# Designing a minibinder against a YdhG-like domain-containing protein

The target was the YdhG-like domain-containing protein from Nocardia wallacei.

Target sequence: MDQDPIKTFLDGLTPQTRPVAERAVAVIATHRRFDAGIRWRQLTFAVDNDFDHWICAVAATANRVSVAFHFGALLDDHRNVFDKATAKFVRRISAESAHDIDGEAIDDLLAQAVTALPRFREATSR

Starting minibinder: RSELDELADDAMNRFADSGADWNDIDAFRVAFRAAVASRGMSLDDPRVRRVFRRLAEMYFGDP

Predicted structure:
Amino acid sequence: MDQDPIKTFLDGLTPQTRPVAERAVAVIATHRRFDAGIRWRQLTFAVDNDFDHWICAVAATANRVSVAFHFGALLDDHRNVFDKATAKFVRRISAESAHDIDGEAIDDLLAQAVTALPRFREATSR
Amino acid sequence: RSELDELADDAMNRFADSGADWNDIDAFRVAFRAAVASRGMSLDDPRVRRVFRRLAEMYFGDP
């Protein structure tokens, strides 16, 4: 049994999407140590093992990689990387190549998300 | 844990397995209806409809 969800997720990707997802994962893993798991076929990152309020998730569908920020609506998207969205909290970054992954933007959004987590927990528990 | 939490998770997994884009609320609706049927639940139950609305709002956008 593979105990490493990051490796498990990446090994399952096509040659087209794997390098894109690897770039995104490298940025996320360099930012800080997160708890990682597979949920809803997504490589999901959380703090305090709280997967109910996960920070971000990496998914690959068709020829695209998606980085979802669970409560992206609470974050300032300074570099304008989020796709347009109507979901209450979740925001996504789409990438077709590794060049589409803005590591500076993701690093900033991750820092903001960790700081905003208590607000999100409160907003979804009431 | 609860049967409604299990329904929600089942629907999200079915959606993910479909390969549809995360913007595709119609694909999610199909997956959700399949999860409801497979679990012997009914869309006539307002609690079941509330699960759909919550997931759609949180992850897909206003239904």

Every structure and binding outcome described here was computed, and none was measured.

## Round 1: D9T

Predicted affinity decreased with D9T, in the binder's first helix. The aspartate had formed a hydrogen bond with target W40, whereas threonine only grazed that residue. A carboxylate is a good acceptor for the indole NH of tryptophan, and threonine probably could not reach the same spot. Binder W22 also lost contact with target W40, and the starting design remained the incumbent.

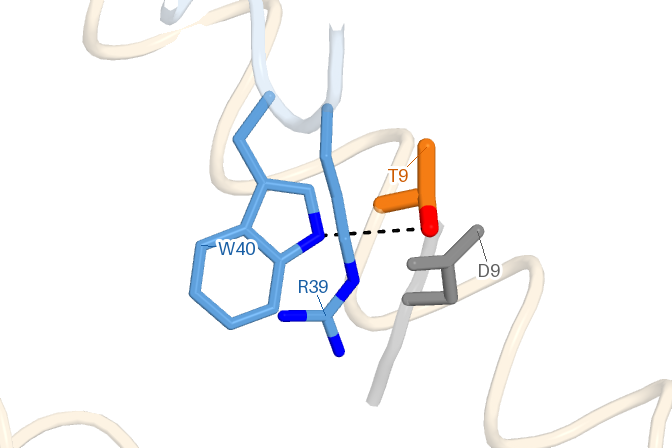
D9T beside target R39 and W40, with the old side chain in gray, the new one in orange and the target's residues in blue. Only one of the repeated predictions is pictured each time, with dashes for its possible hydrogen bonds; the discussion ignores those that don't recur across predictions.

## Round 2: D9F

D9F, at the same position, made a far poorer predicted binder and was dropped. The phenylalanine lay against target R39, and the hydrogen bond to target W40 was gone. A new salt bridge between binder D21 and target R64 did not compensate. With both a small polar residue and a large aromatic falling short, the hydrogen bond seemed to be what mattered here.

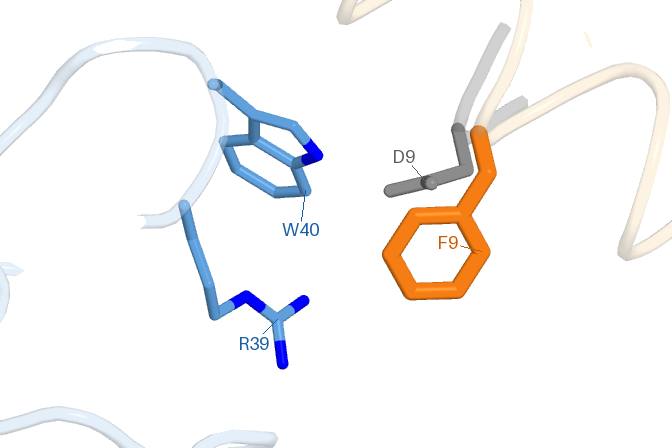
D9F with target R39 and W40.

## Round 3: D17L

The first-helix replacement D17L was predicted to be very harmful and was not kept. D17 had formed a salt bridge with target R41, which uncharged leucine cannot do. The variant could not be placed reliably on the target, so the missing charge pair was a plausible cause, but the leucine's contacts were unknown.

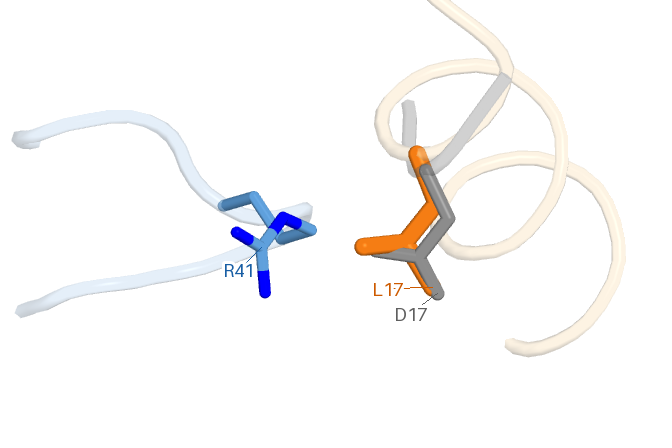
D17L and target R41.

## Round 4: E57V

With E57V, in the third helix, the modelled interaction got stronger, and this design became the incumbent. Glutamate and valine both rested against target K88 and shared a backbone-to-backbone hydrogen bond with it. Elsewhere, binder W22 lost its contact with target W40. These contacts did not explain the gain, although a compact nonpolar group may have suited the hydrocarbon stem of the lysine.

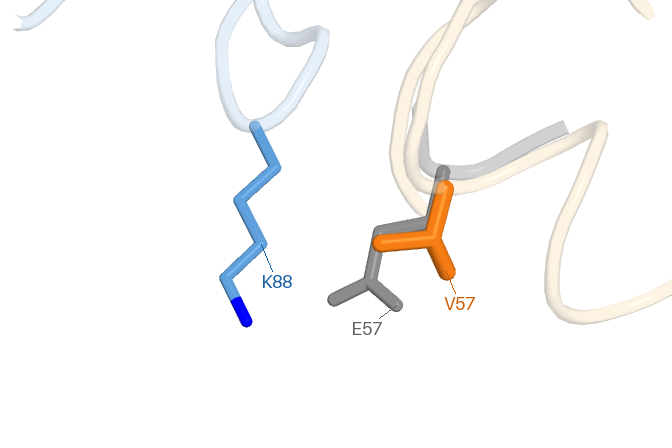
E57V next to target K88.

## Round 5: G61V

G61V, in the binder's C-terminal loop, left predicted affinity about the same. Glycine had skimmed target T86 and A87, and valine made only faint contact with T86. Binder F60 and D62 gained backbone hydrogen bonds to target T86, and D62 also met target K88, but without net benefit. The incumbent kept its glycine.

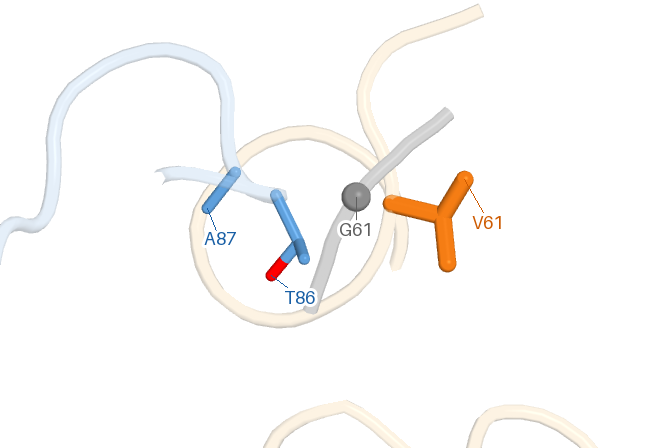
G61V with target T86 and A87.

## Round 6: D62E

The neighbouring replacement D62E was predicted to be harmless but no help, and was not adopted. Either acid made only glancing contact with target T86, so lengthening the side chain apparently brought no useful partner within reach.

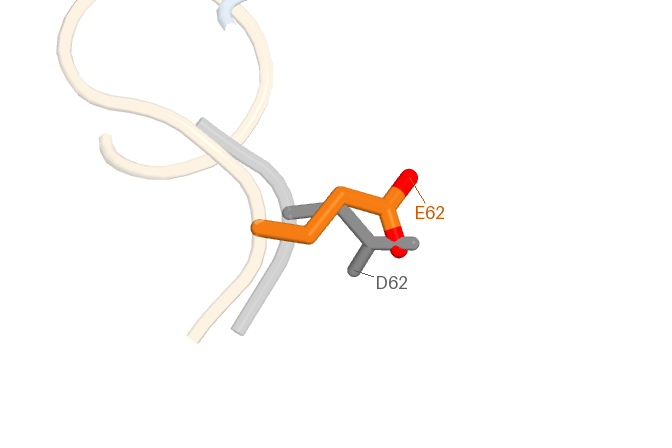
D62E, with no target residue near enough to be drawn.

## Round 7: A16W

A16W, in the first helix, weakened the modelled interaction. Alanine had sat against target R41, while tryptophan spread over target W40, R41, Q42 and A59. Binder W22 left target Q42 for T61, R64 and S66. The broader contact did not account for the decline; perhaps the bulky ring crowded a place where the helix already lay close to the target. Alanine stayed.

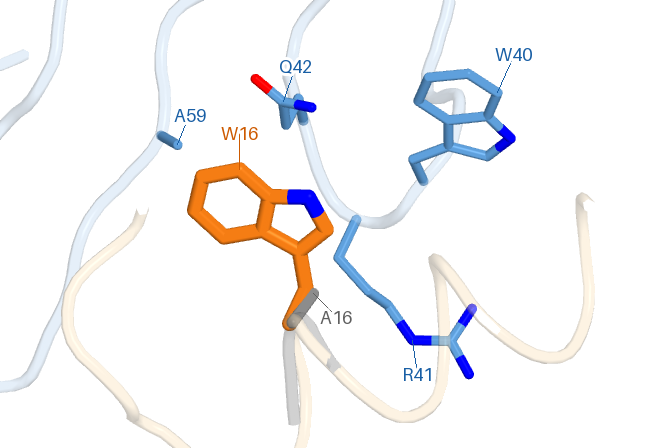
A16W among target W40, R41, Q42 and A59.

## Round 8: Y59F

Predicted affinity decreased sharply with Y59F, in the third helix. Tyrosine had nestled against target W40 and H70, with a hydrogen bond to H70 and another from its backbone to target R92. Phenylalanine touched target W40, W54 and V90 but made neither bond, and binder M58 came away from target F89 and F120.

New contacts from binder W22 to target A59 and from the binder's F60 backbone to target T86 did not offset this. The tyrosine hydroxyl probably helped seat this end of the helix, and Y59 was retained.

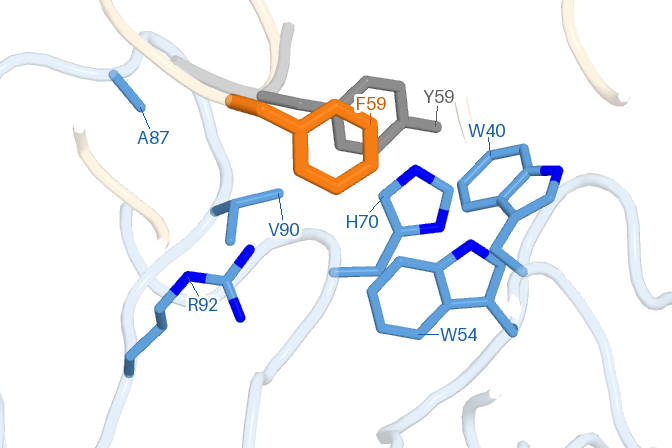
Y59F with target W40, W54, H70, A87, V90 and R92.

## Round 9: W22F

W22F, in the loop after the first helix, gave neither a better nor a poorer predicted binder. In the incumbent, tryptophan touched target Q42 and R92. Phenylalanine kept R92 and reached target A59, A60, T61 and S66 instead of Q42. This surface seemed to accept either ring, and the incumbent was unchanged.

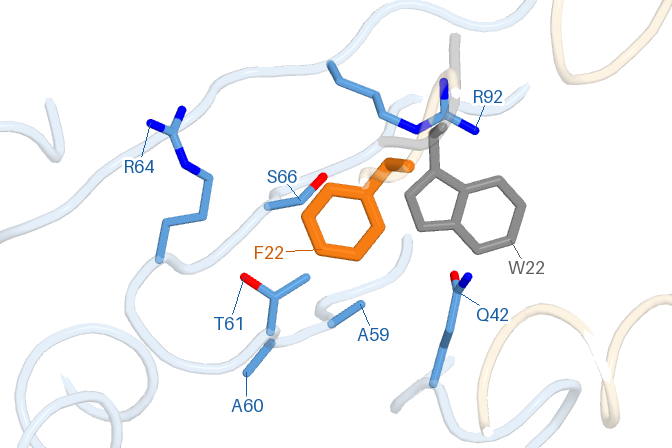
W22F with target Q42, A59, A60, T61, R64, S66 and R92.

## Round 10: F60M

F60M, in the C-terminal loop, was predicted to be harmful and was discarded. Both side chains merely brushed target T86 and A87. The variant even added hydrogen bonds, from binder N13 to the backbone of target W40 and from the backbone of binder D62 to target T86, so the contacts left the loss unexplained.

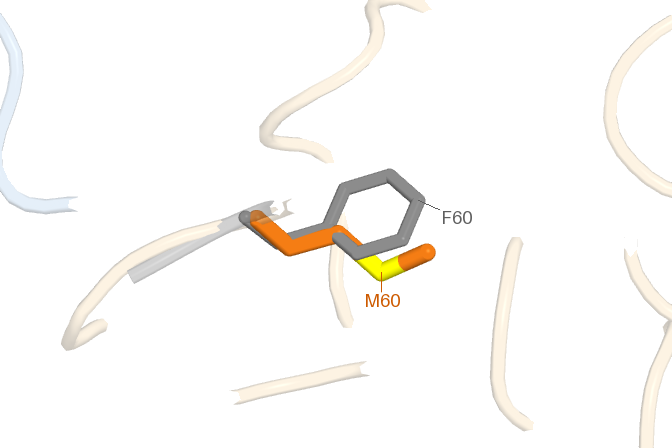
F60M, with no target residue close enough to appear.

## Round 11: M12F

The modelled interaction got much weaker with M12F, in the first helix. Methionine and phenylalanine both leaned on target W40, so no lost contact accounted for the result. Flexible methionine may have moulded itself to the indole in a way that a rigid ring could not. The incumbent kept M12.

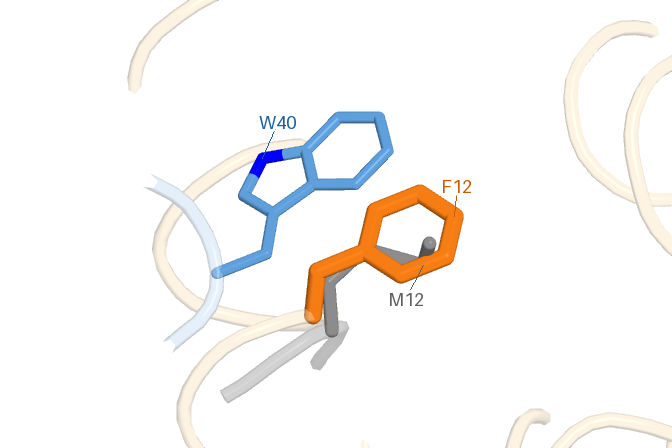
M12F beside target W40.

## Round 12: D17K

D17K reversed a charge on the first helix and produced a far poorer predicted binder. Lysine still touched target R41, but the salt bridge was gone. Binder N13 lost both its hydrogen bond and its packing with that arginine, and binder Y59 lost its backbone hydrogen bond to target R92. Together with D17L, this suggested that target R41 needed a negative partner here, and D17 stayed.

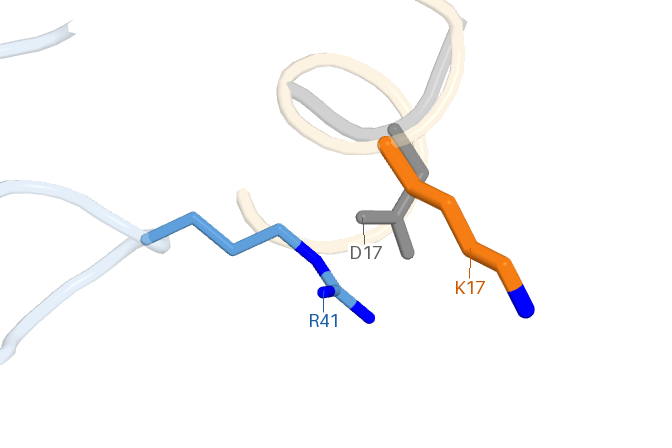
D17K next to target R41.

## Round 13: G61D

Predicted affinity increased with G61D, which joined E57V in the incumbent. Where glycine had hardly engaged the target, aspartate lay against target A85 and hydrogen-bonded to the backbone of T86 and A87. Exposed backbone NH groups in a loop are good partners for a carboxylate, which could explain why aspartate helped where valine had not.

The backbone of binder D62 also gained a hydrogen bond to target T86, and binder W22 traded target Q42 for T61 and S66.

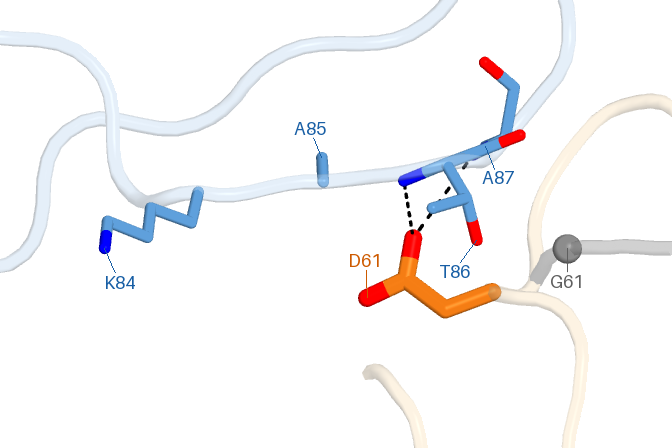
G61D alongside target K84, A85, T86 and A87.

## Round 14: Y59S

Y59S, in the third helix, was predicted to be severely harmful and was rejected. Tyrosine had fitted against target W40, H70 and V90 while hydrogen-bonding to H70 and, through its backbone, to R92. Serine made only marginal contact with target A87, V90 and R92. Binder M58 gained a backbone-to-backbone hydrogen bond with target V90, and binder W22 exchanged target S66 for Q42.

Neither a ring alone nor a hydroxyl on a short side chain had substituted for tyrosine, which suggested that the site needed both features together.

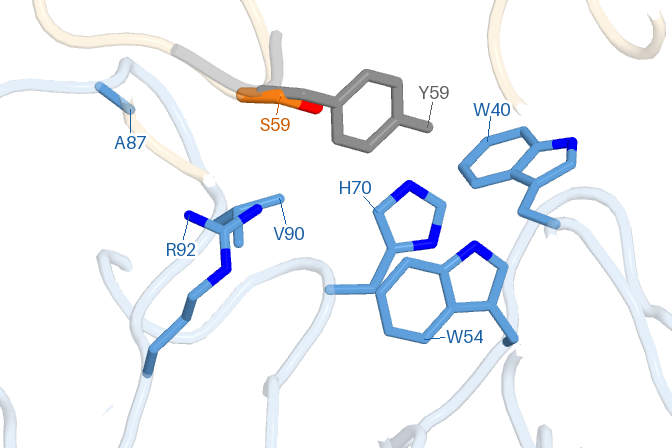
Y59S with target W40, W54, H70, A87, V90 and R92.

## Round 15: V57D

With V57D, in the third helix, the modelled interaction got weaker. The backbone hydrogen bond with target K88 survived, but the side chain no longer rested on the lysine, and a new contact between binder D62 and target T86 did not make up the difference. Valine, which stayed, had now outperformed both acids, so nonpolar contact with K88 seemed more useful here than an opposite charge.

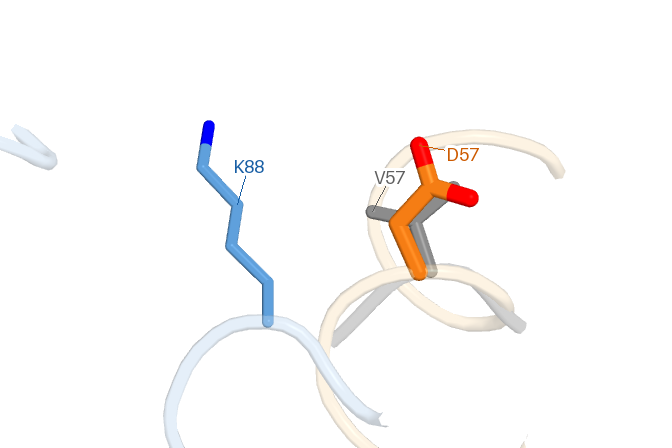
V57D and target K88.

## Round 16: W22P

The loop replacement W22P made little difference to predicted affinity and was not carried forward. Tryptophan had covered target A59, A60, T61, S66 and R92, of which proline kept only R92. Binder Y59 also lost contact with target V90. The large footprint of the tryptophan apparently contributed less than its size implied, though proline might have compensated by stiffening the loop.

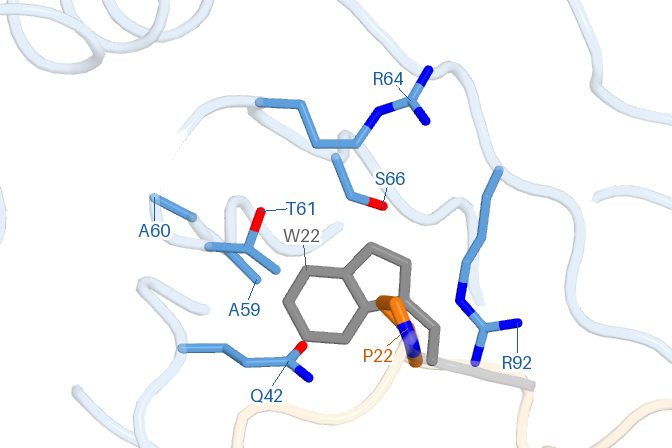
W22P with target Q42, A59, A60, T61, R64, S66 and R92.

## Round 17: W22E

W22E decreased predicted affinity greatly, and the incumbent stood. The binder adopted a different pose, in which glutamate gave up the tryptophan's contacts apart from a light touch on target T61. Since phenylalanine and proline had been tolerated, the likelier problem was the added charge rather than the missing indole, although the changed pose made a local explanation uncertain.

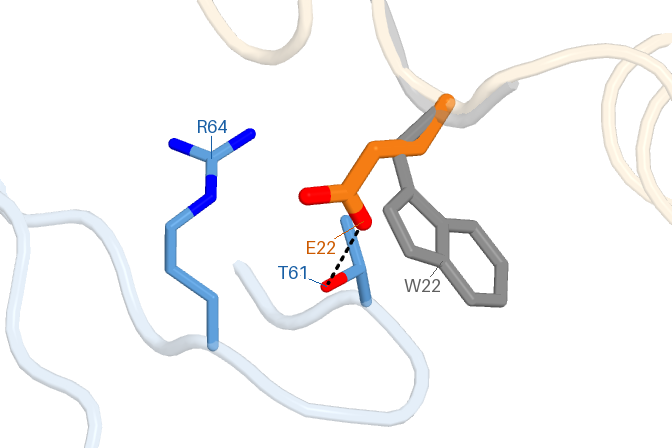
W22E near target T61 and R64, with the old binder laid onto the new pose.

## Round 18: F15R

F15R, in the first helix, was predicted to be helpful and entered the incumbent. Neither phenylalanine nor arginine made a persistent contact with the target, so the interface offered no explanation. An effect on the binder's own helix or overall charge was possible.

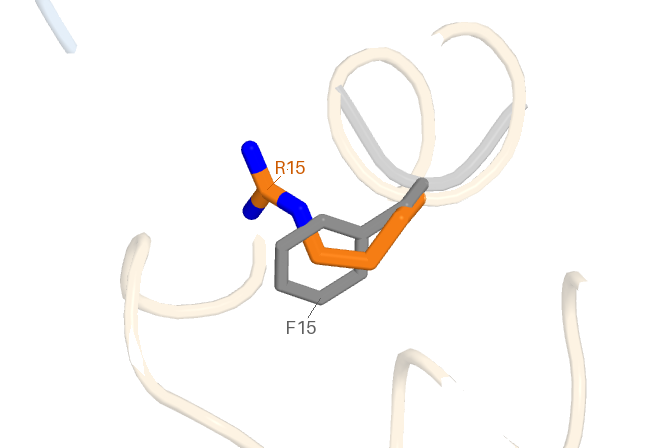
F15R, with no target residue within drawing range.

## The final design: F15R/E57V/G61D

The best design carried F15R/E57V/G61D. It was a far better predicted binder than the starting design, and its interface was modelled with confidence.

Final sequence: RSELDELADDAMNRRADSGADWNDIDAFRVAFRAAVASRGMSLDDPRVRRVFRRLAVMYFDDP

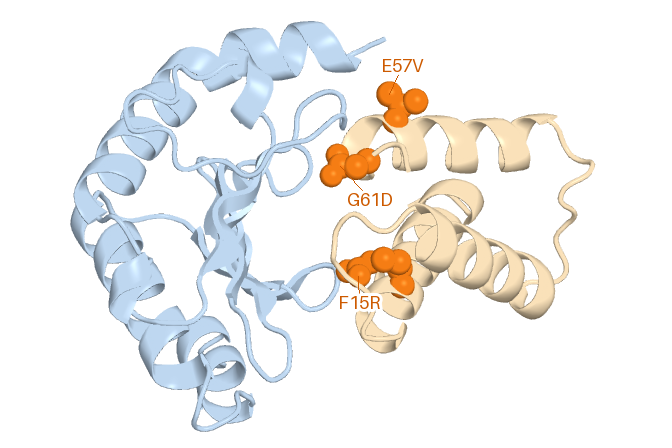
The whole final complex, with the target in pale blue, the binder in pale orange and the side chains of F15R/E57V/G61D as orange spheres.

## What the predictions favored

Along the binder's first helix, the predictions favored a close match to target W40 and R41. That meant a hydrogen-bonding aspartate at position 9 and a flexible methionine at 12 for the tryptophan, and a small alanine at 16 and a negative charge at 17 for the arginine. Arginine was preferred to phenylalanine at 15, without lasting target contact.

Toward the binder's C-terminus, they favored valine at 57 against target K88, tyrosine at 59 to contact target W40 and hydrogen-bond to H70, and aspartate at 61 to engage the backbone of target T86 and A87. Binder M58 lay against target F89 and F120, and binder D21 paired with target R64, but neither was varied. Binder position 22 accepted nonpolar residues of quite different sizes, and 62 accepted either acid.

The changes to avoid, by these predictions, were large aromatics at binder positions 9, 12 and 16, loss of the acid at 9 or 17, an acid at 22 or 57, methionine in place of F60, and removal of either the ring or the hydroxyl of Y59.